Student: The target is the Wadjet protein JetD C-terminal domain-containing protein from Gammaproteobacteria: MSRRISRSQLLGYLDKLSREEPLSEPKLYQAADQFGLSIDQLLANATRSHIRHDLVTYSGVDQDTLAQWQRMAEERHAVARIDQSIMGNSHGARVSGAMVSVRSGRQPHPQVVMVNDQGEVSAPPGSTPAARLIIVENLENFLSLDGTLSLLPACGLSPAWQEADILYGSGNSITNILLTPFFQQYQEIGCLFDPDPGGIRMCDTLHQRGDLPPLYFLVPADLRERLSASTREINMKQRQQLAIHIRRSPPCAHVGGLIRTTGKHLEQETYLLPVSTTEATR

The starting design is a 90-residue minibinder: DVDELEEIADEVIELALRLIAEIEAEEEEEEDDDDDEEDDEEEKKELREFIPAIRDYVKEVAENGNYEDAIKTLKIDREALRQYLKKRRQ

This is the structural model for those sequences.
């Protein structure tokens, strides 16, 4: 039988009281008791409405008392974090830098570009960043330079993008904050990601870093038709995550909206196929 | 129509709020399973972020949008949340 309520959970219950949202009454009383807070004082003039089982709402909670409890819970939470930081390994420097593989039509052999924890970008002698960067999500697209560049007109990109640098975005490695100075070398960044929940999340994560050049989620003009013909469906958790990403990340909002509206997703390898044959997916 | 859109959005939001509360009620019995508890905390966080996302979506559709697509989308959200709540309540 567990009796522990975290300070984060206590803050959550106090927030629910502030917003008059449904909450577990036994959990609220347990939290108050565990942290030495007089719940009866807080609820003295509140109206209780039973929903079912242990779920209730309270309205009319004294907001001054609630704010006082929130401050007390936050102060104890902050002290715990300070103690943990002091006791932990406080090597604030990120010991390893970041490394990415970059290629282009002008430099087809992949080159490693490094960024140290001081923001210094180190690239091979004589190399100069292009004006534009394309991030490819999968290795196949990185290895097939001509194939990747051939997709760009289908995404409506001007011929100027044929000169772009190509970056391999292996998993979440490109979301490392240390790469910000590398991205800042470019005027524009194209995200050649799968139009699926993972690709949208990655684009959103890049956008949320701030201080990056403009991001574009690269898709063909007939994406809605392609999504509608797909047999690959998204689940409820993915639907919720997409709604969140759409709200906070304009670069992926259109594509994310199409995925939510159709309930479908795709892999980018299908972009060159006729719409009627989209079932040939991985 | 705007009234139908807002009504279904309110239903989706209410279901999300009830799901958050249900997850919290269940934590009393499962506190020692770190993997399950951590998933529950992340799920609650996502649901809390989902709610304002739905409100903003409705506002944008009401001004500039395709009501038919939006109502269809939200009905799917509603049904998905109903099914998930049913599974958790067993």
């Amino acid at each position: 039988m567990s009796r522990r309520i975290s300070r984060s959970q206590l803050l959550g219950y106090l927030d629910k009281l502030s917003r008059e949202e449904p909450l577990s009454e036994p959990k609220l009383y347990q939290a108050a008791d565990q942290f030495g807070l007089s719940i009866d004082q807080l609820l003295a003039n509140a109206t209780r409405s039973h929903i079912r089982h242990d779920l209730v709402t309270y309205s009319g909670v004294d907001q001054d008392t609630l704010a006082q409890w929130q401050r007390m819970a936050e102060e104890r939470h902050a002290v715990a974090r300070i103690d943990q930081s002091i006791m932990g390994n406080s090597h604030g420097a990120r010991v390893s830098g970041a490394m990415v593989s970059v290629r282009s039509g002008r430099q087809p052999h992949p080159q490693v570009v490094m960024v140290n924890d001081q923001g210094e970008v180190s690239a091979p002698p004589g190399s100069t960043p292009a004006a534009r960067l394309i991030i490819v999500e999968n290795l196949e697209n990185f290895l097939s330079l001509d194939g990747t560049l051939s997709l760009l007109p289908a995404c409506g990109l001007s011929p100027a993008w044929q000169e772009a640098d190509i970056l391999y975005g292996s998993g979440n490695s490109i979301t490392n904050i240390l790469l910000t100075p590398f991205f800042q070398q470019y005027q524009e960044i194209g995200c050649l990601f799968d139009p699926d929940p993972g690709g949208i999340r990655m684009c959103d994560t890049l956008h949320q870093r701030g201080d990056l050049p403009p991001l574009y989620f690269l898709v063909p003009a007939d994406l809605r038709e392609r999504l509608s013909a797909s047999t690959r469906e998204i689940n409820m958790k993915q639907r919720q995550q997409l709604a969140i990403h759409i709200r906070r990340s304009p670069p992926c909002a259109h594509v994310g909206g199409l995925i939510r509206t159709t309930g479908k997703h795709l892999e980018q390898e299908t972009y060159l196929l006729p719409v009627s044959t989209t079932e040939a997916t991985r | 129509d705007v009234d139908e859109l807002e009504e279904i959005a309110d239903e989706v939001i209410e279901l999300a709020l009830r799901l958050i509360a249900e997850i919290e009620a269940e934590e009393e019995e499962e506190e020692d399973d770190d993997d399950d508890e951590e998933d529950d905390e992340e799920e609650k966080k996502e649901l809390r972020e989902f709610i304002p996302a739905i409100r903003d979506y409705v506002k944008e559709v009401a001004e500039n949008g395709n009501y038919e697509d939006a109502i269809k989308t939200l009905k799917i959200d509603r049904e998905a949340l109903r099914q998930y709540l049913k599974k958790r309540r067993q």

How does it sit?

Tutor: Its first helix meets target Lys16, Glu21, Lys27 and Arg52. Its second and third lie against the target helix carrying Met236 through Arg247, with the third also reaching Arg224 and Arg260. All structures and outcomes here come from computation, not from experiment.

Student: The first trial changes binder glutamate 26 to leucine, at a first-helix position with no lasting target contact. What does that do to the interaction?

Tutor: It is predicted to loosen it greatly, leaving no reliable binding arrangement. Contacts don't explain this; perhaps an exposed leucine suits the helix poorly.

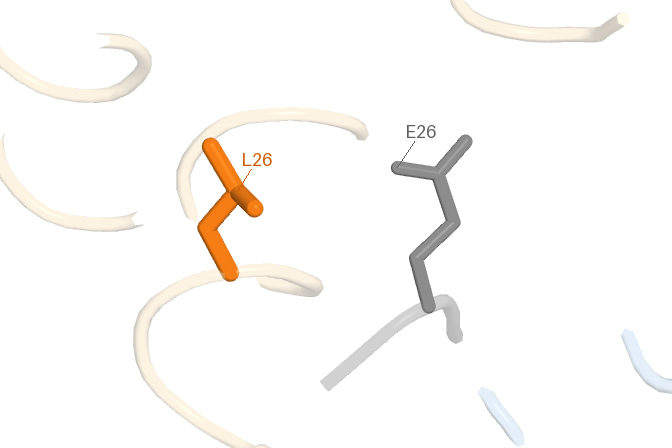
Glutamate 26 to leucine on the earlier pose, with no target residue near enough to draw; close-ups show old side chains gray, new ones orange and target residues blue. In every panel, a dashed line is a polar contact in that particular model; the discussion ignores those that don't recur across predictions.

Student: How would glutamate 24 to tyrosine, with leucine 47 to tyrosine, change engagement? Glu24 forms a salt bridge with target Lys16, and Leu47 grazes target Gln240.

Tutor: Modelled engagement weakens sharply, and the binder's placement becomes uncertain. Either bulky ring could be responsible.

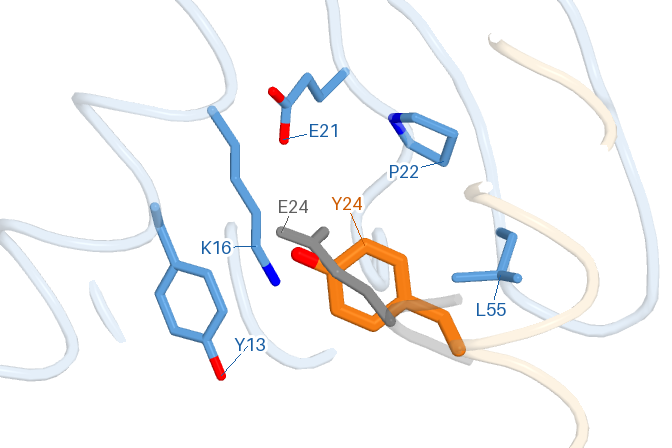
Glutamate 24 to tyrosine, with target Tyr13, Lys16, Glu21, Pro22 and Leu55.

Student: Glu22 pairs with target Arg52, while Glu27 brushes target Gln9 and Lys27. Do glutamate 22 to aspartate and glutamate 27 to isoleucine make a weaker binder?

Tutor: Much weaker, by prediction, with no trustworthy pose. Both replacements favor helices less than glutamate does, which may matter.

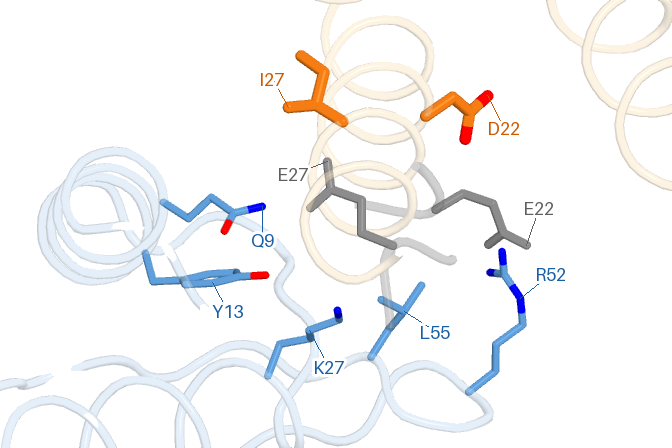
Glutamate 22 to aspartate and glutamate 27 to isoleucine on the earlier pose, with target Tyr13, Lys27 and Arg52.

Student: Tyr84, in the third helix, rests against target Met236. Does tyrosine 84 to aspartate retain less affinity?

Tutor: No, it is predicted to hold more, and it becomes the incumbent, our best design so far. Asp84 hardly reaches Met236, so the ring's packing seems dispensable. Added negative charge may suit this basic target surface, though no new salt bridge appears.

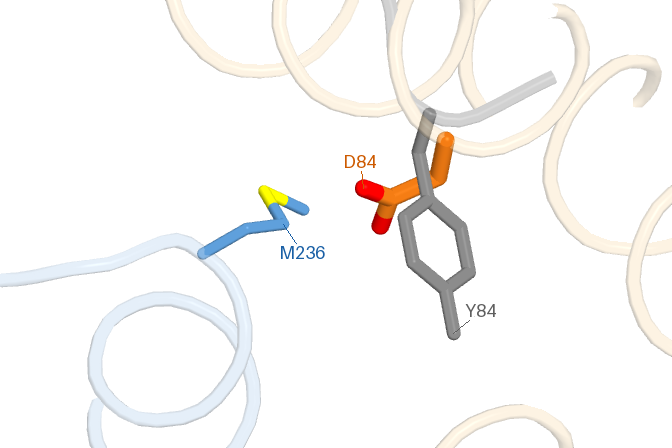
Tyrosine 84 to aspartate, with target Met236.

Student: What about glutamate 46 to aspartate with arginine 89 to methionine? Glu46 hydrogen-bonds and packs with target Gln241; Arg89 lies against the like-charged target Arg52.

Tutor: The computed interaction loosens. Asp46 touches target Ile244 instead, and Met89 has no regular partner. The shorter acid may fall short of Gln241, but the mutations cannot be judged separately.

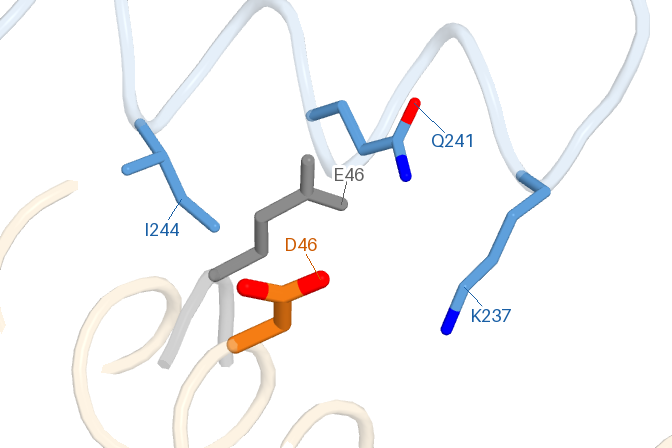
Glutamate 46 to aspartate, with target Lys237, Gln241 and Ile244.

Student: And glutamate 46 to alanine with leucine 47 to alanine, where the old residues bond to target Gln241 and graze Gln240, respectively?

Tutor: Predicted engagement drops steeply. Both alanines only skim the target, and binder Asp69 stops packing against target Thr261. The missing Gln241 hydrogen bond is again a suspect, as is lost leucine bulk.

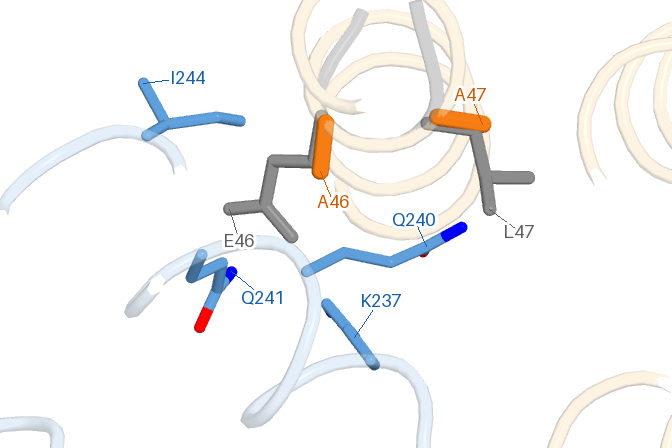
Glutamate 46 and leucine 47 to alanine, with target Lys237, Gln240, Gln241 and Ile244.

Student: Glu28 leans on target Lys27. Asp77 touches target Met236 and bridges Arg239 and Arg260. Do glutamate 28 to lysine and aspartate 77 to proline weaken binding?

Tutor: Yes, drastically in the prediction, which finds no dependable pose. Lysine could repel Lys27, while proline removes an acid serving two arginines and could break the third helix.

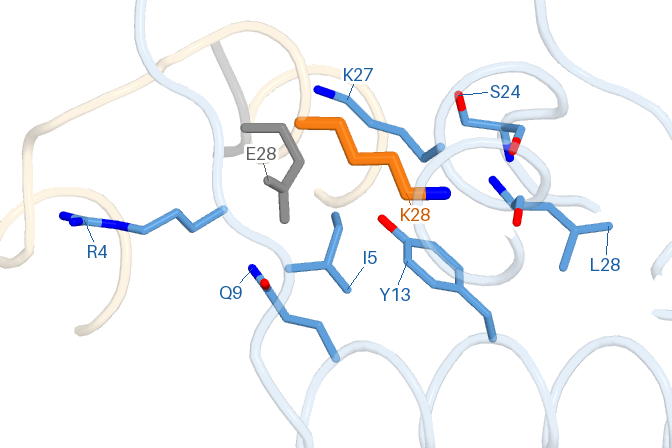
Glutamate 28 to lysine on the earlier pose, with target Tyr13, Ser24 and Lys27.

Student: Does glutamate 49 to proline retain less affinity? Glu49 sits against target Ile244.

Tutor: Far less is expected, and the docking is unresolved. Proline lacks the backbone hydrogen a helix needs, so it probably distorts the second helix at the interface.

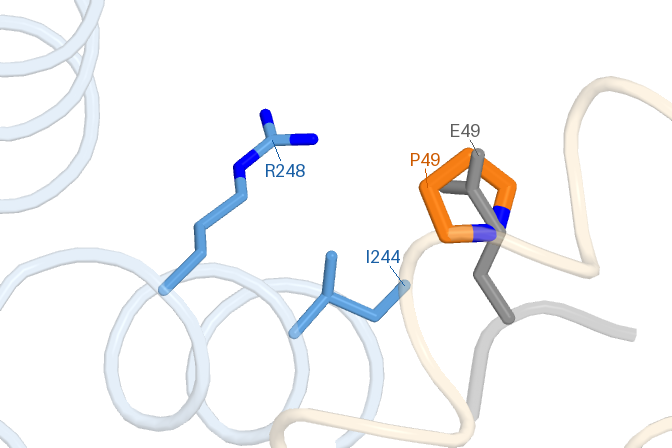
Glutamate 49 to proline on the earlier pose, with target Ile244 and Arg248.

Student: Leu81 contacts target Met236. What does leucine 81 to isoleucine do?

Tutor: It loosens the modelled interaction considerably. The binder shifts, Ile81 only brushes target Gln240, and binder Glu28 leaves target Lys27. Branching next to the backbone likely fits this helical position poorly, despite the identical size.

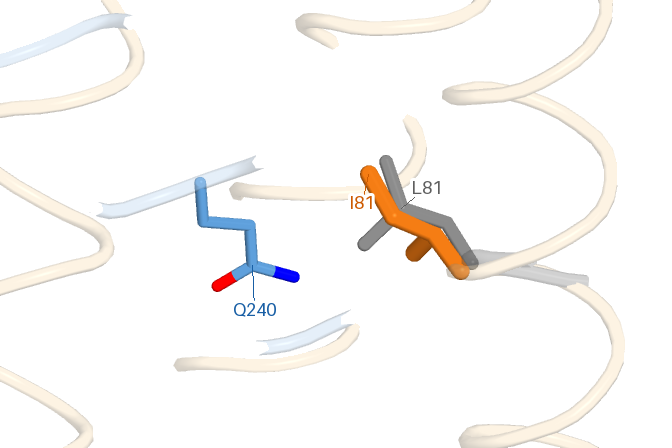
Leucine 81 to isoleucine, with the old binder laid onto the new pose and target Gln240 drawn.

Student: Asp56 packs against target Arg247 and forms a salt bridge with it. How would aspartate 56 to glutamate change engagement?

Tutor: It is predicted to weaken markedly. Glu56 keeps both interactions, so the contacts offer no explanation. Conserving a charge does not guarantee the same result.

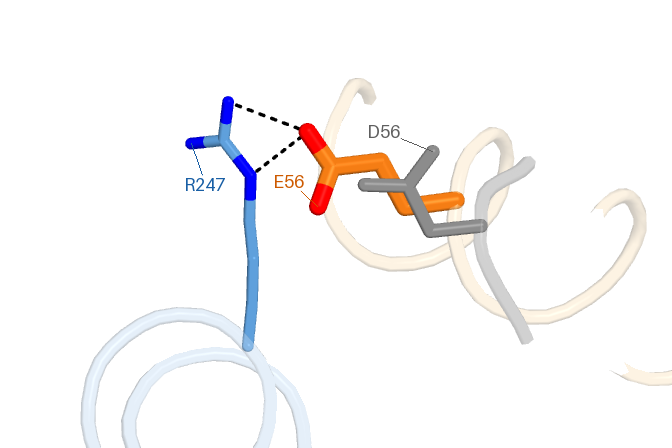
Aspartate 56 to glutamate, with target Arg247.

Student: Pro52 touches target Arg247. Thr73 meets target Arg260 and hydrogen-bonds to Thr261 and, through a backbone group, Arg239. Do proline 52 to glutamate and threonine 73 to glycine give a weaker binder?

Tutor: Yes, a far weaker one is predicted, with no credible placement. Glycine removes the hydroxyl and makes the helix more flexible, a plausible cause, though losing proline may also count.

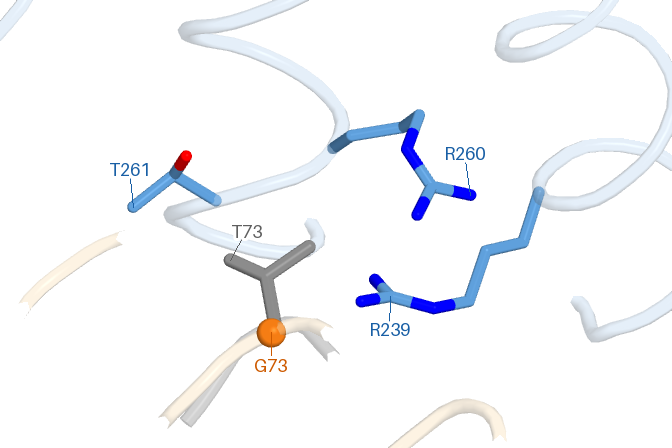
Threonine 73 to glycine, with target Arg239, Arg260 and Thr261.

Student: Does glutamate 43 to aspartate with isoleucine 76 to leucine retain less affinity? Glu43 has no consistent partner, and Ile76 lies against target Arg239.

Tutor: No, computed affinity rises, and this becomes the incumbent, keeping Asp84. Asp43 gains a salt bridge with target Lys237, and Leu76 still contacts Arg239. Binder Lys72 now meets target Thr261, near the like-charged Arg224. The new bridge or leucine's greater helix preference could each help.

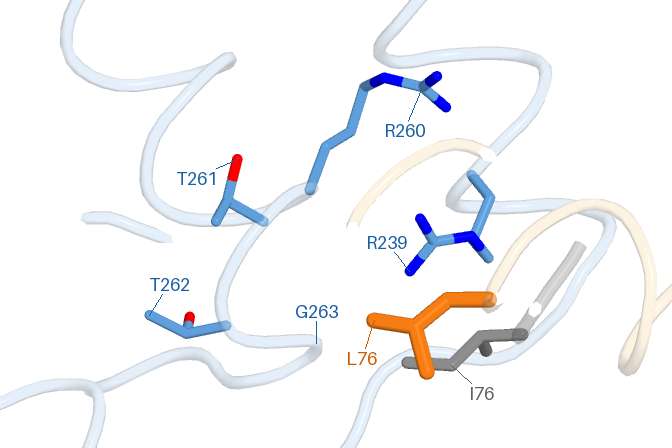
Isoleucine 76 to leucine, with target Arg239, Arg260, Thr261, Thr262 and Gly263.

Student: Tyr57, in the second helix, makes no sustained target contact. What does tyrosine 57 to glutamate do?

Tutor: The predicted interaction loosens. Glu57 bridges to target Arg260, but the binder moves: Glu22 and Glu24 lose their bridges, and Phe50 leaves target Met236. The tyrosine may support the binder's own packing.

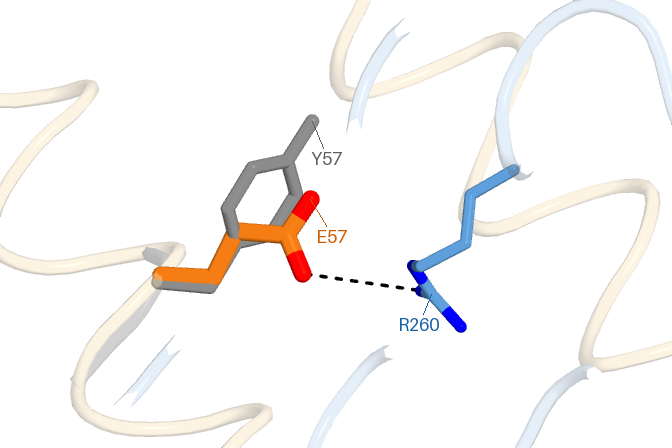
Tyrosine 57 to glutamate, with the old binder laid onto the new pose and target Arg260 drawn.

Student: Suppose tyrosine 57 to glutamate comes with glutamate 46 to threonine, changing the partner of target Gln241 too?

Tutor: Modelled engagement is again weaker than the incumbent's. Thr46 contacts target Gln240 instead, and Glu57 bridges to Arg260. Binder Lys72 leaves target Thr261, and Phe50 again loses Met236, suggesting that packing depends on Tyr57.

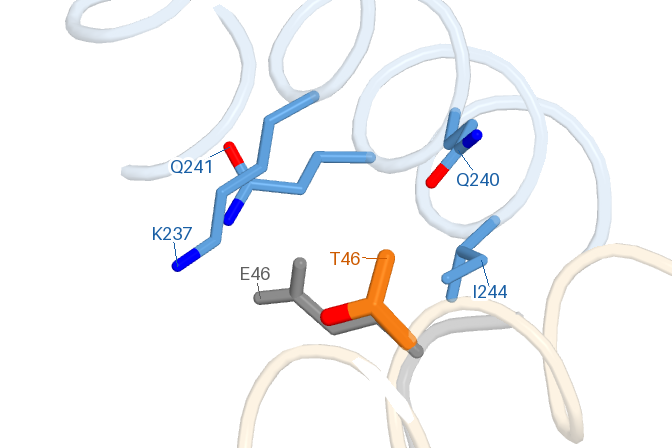
Glutamate 46 to threonine, with target Lys237, Gln240, Gln241 and Ile244.

Student: Arg48 pairs with target Glu21; Asp69 pairs with target Arg224 and touches Thr261. Do arginine 48 to lysine and aspartate 69 to asparagine weaken binding?

Tutor: Severely, according to the prediction, which cannot place the binder reliably. Asparagine lacks the charge that complements Arg224, and lysine has fewer hydrogen-bonding options than arginine. Either could contribute.

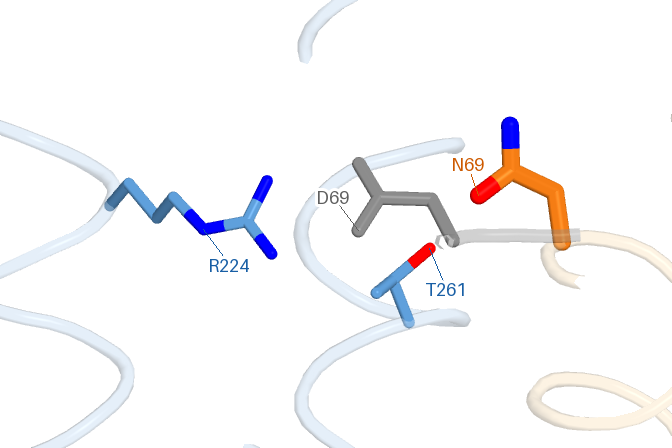
Aspartate 69 to asparagine on the earlier pose, with target Arg224 and Thr261.

Student: Leu17 touches target Glu21, while Glu30, in a loop, has no stable contact. Do leucine 17 to tyrosine and glutamate 30 to aspartate lower affinity?

Tutor: No, expected affinity is about the same, so the incumbent stays. The pose shifts and neither new residue keeps a target contact, suggesting Leu17's packing is not essential.

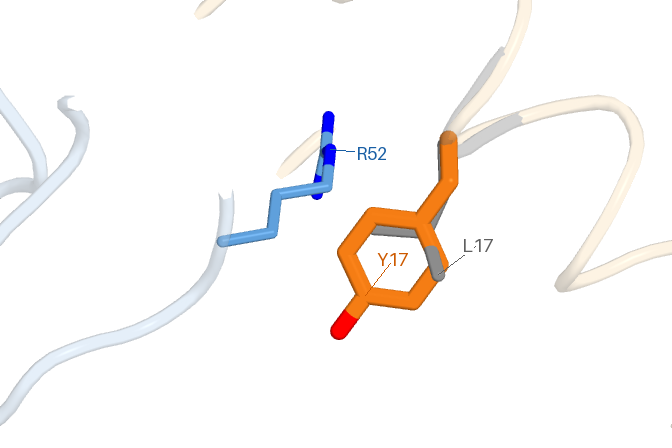
Leucine 17 to tyrosine, with the old binder laid onto the new pose and target Arg52 drawn.

Student: What do glutamate 22 to lysine and glutamate 24 to aspartate do? Those glutamates bridge to target Arg52 and Lys16.

Tutor: Nothing notable; the predicted interaction holds, and the incumbent stays. Both bridges vanish as the binder shifts, while its Asp35 pairs with target Lys27, perhaps compensating. So lost bridges alone may not explain the earlier setbacks at these positions.

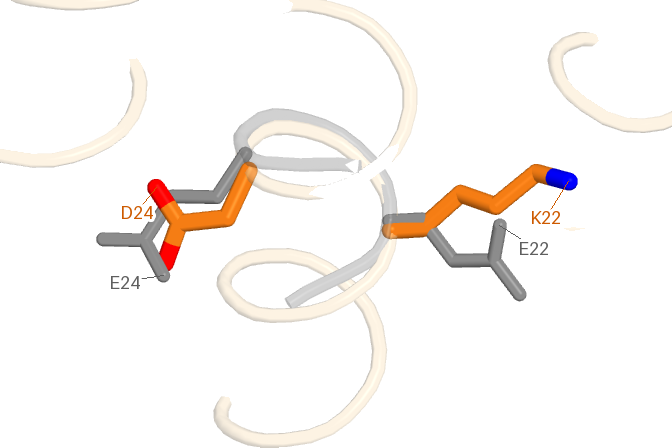
Glutamate 22 to lysine and glutamate 24 to aspartate, with the old binder laid onto the new pose and no target residue near enough to draw.

Student: Which design is best overall?

Tutor: The one carrying Asp43, Leu76 and Asp84, confidently modelled and predicted to bind far better than the start: DVDELEEIADEVIELALRLIAEIEAEEEEEEDDDDDEEDDEEDKKELREFIPAIRDYVKEVAENGNYEDAIKTLKLDREALRQDLKKRRQ

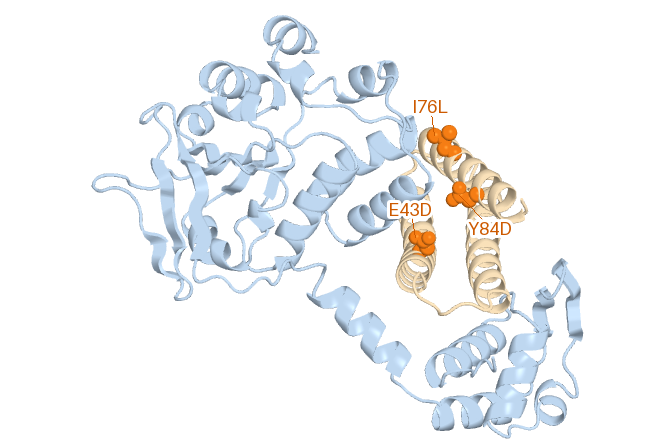
The final complex, target pale blue and binder pale orange, with side chains that differ from the start as orange spheres.

Student: What does this target want from a binder?

Tutor: The predictions favor intact second and third helices presenting acids to its basic residues: binder Asp43 to Lys237, Asp56 to Arg247, Asp69 to Arg224, and Asp77 to Arg239 and Arg260. Binder Glu46 and Thr73 supply hydrogen bonds, and Arg48 pairs with target Glu21. Several of these changed only in pairs, so their individual importance remains uncertain.

For packing, the favored design sets Phe50, Ala80 and Leu81 against target Met236, and Leu76 against Arg239. It prefers aspartate to tyrosine at 84 and keeps Glu26 and Tyr57, although neither steadily touches the target. First-helix contacts at 17, 22 and 24 appear more negotiable.

The predictions argue against introducing proline into the contacting helices, against isoleucine at 81 or glutamate at 56, and against gaining one salt bridge at the expense of surrounding contacts.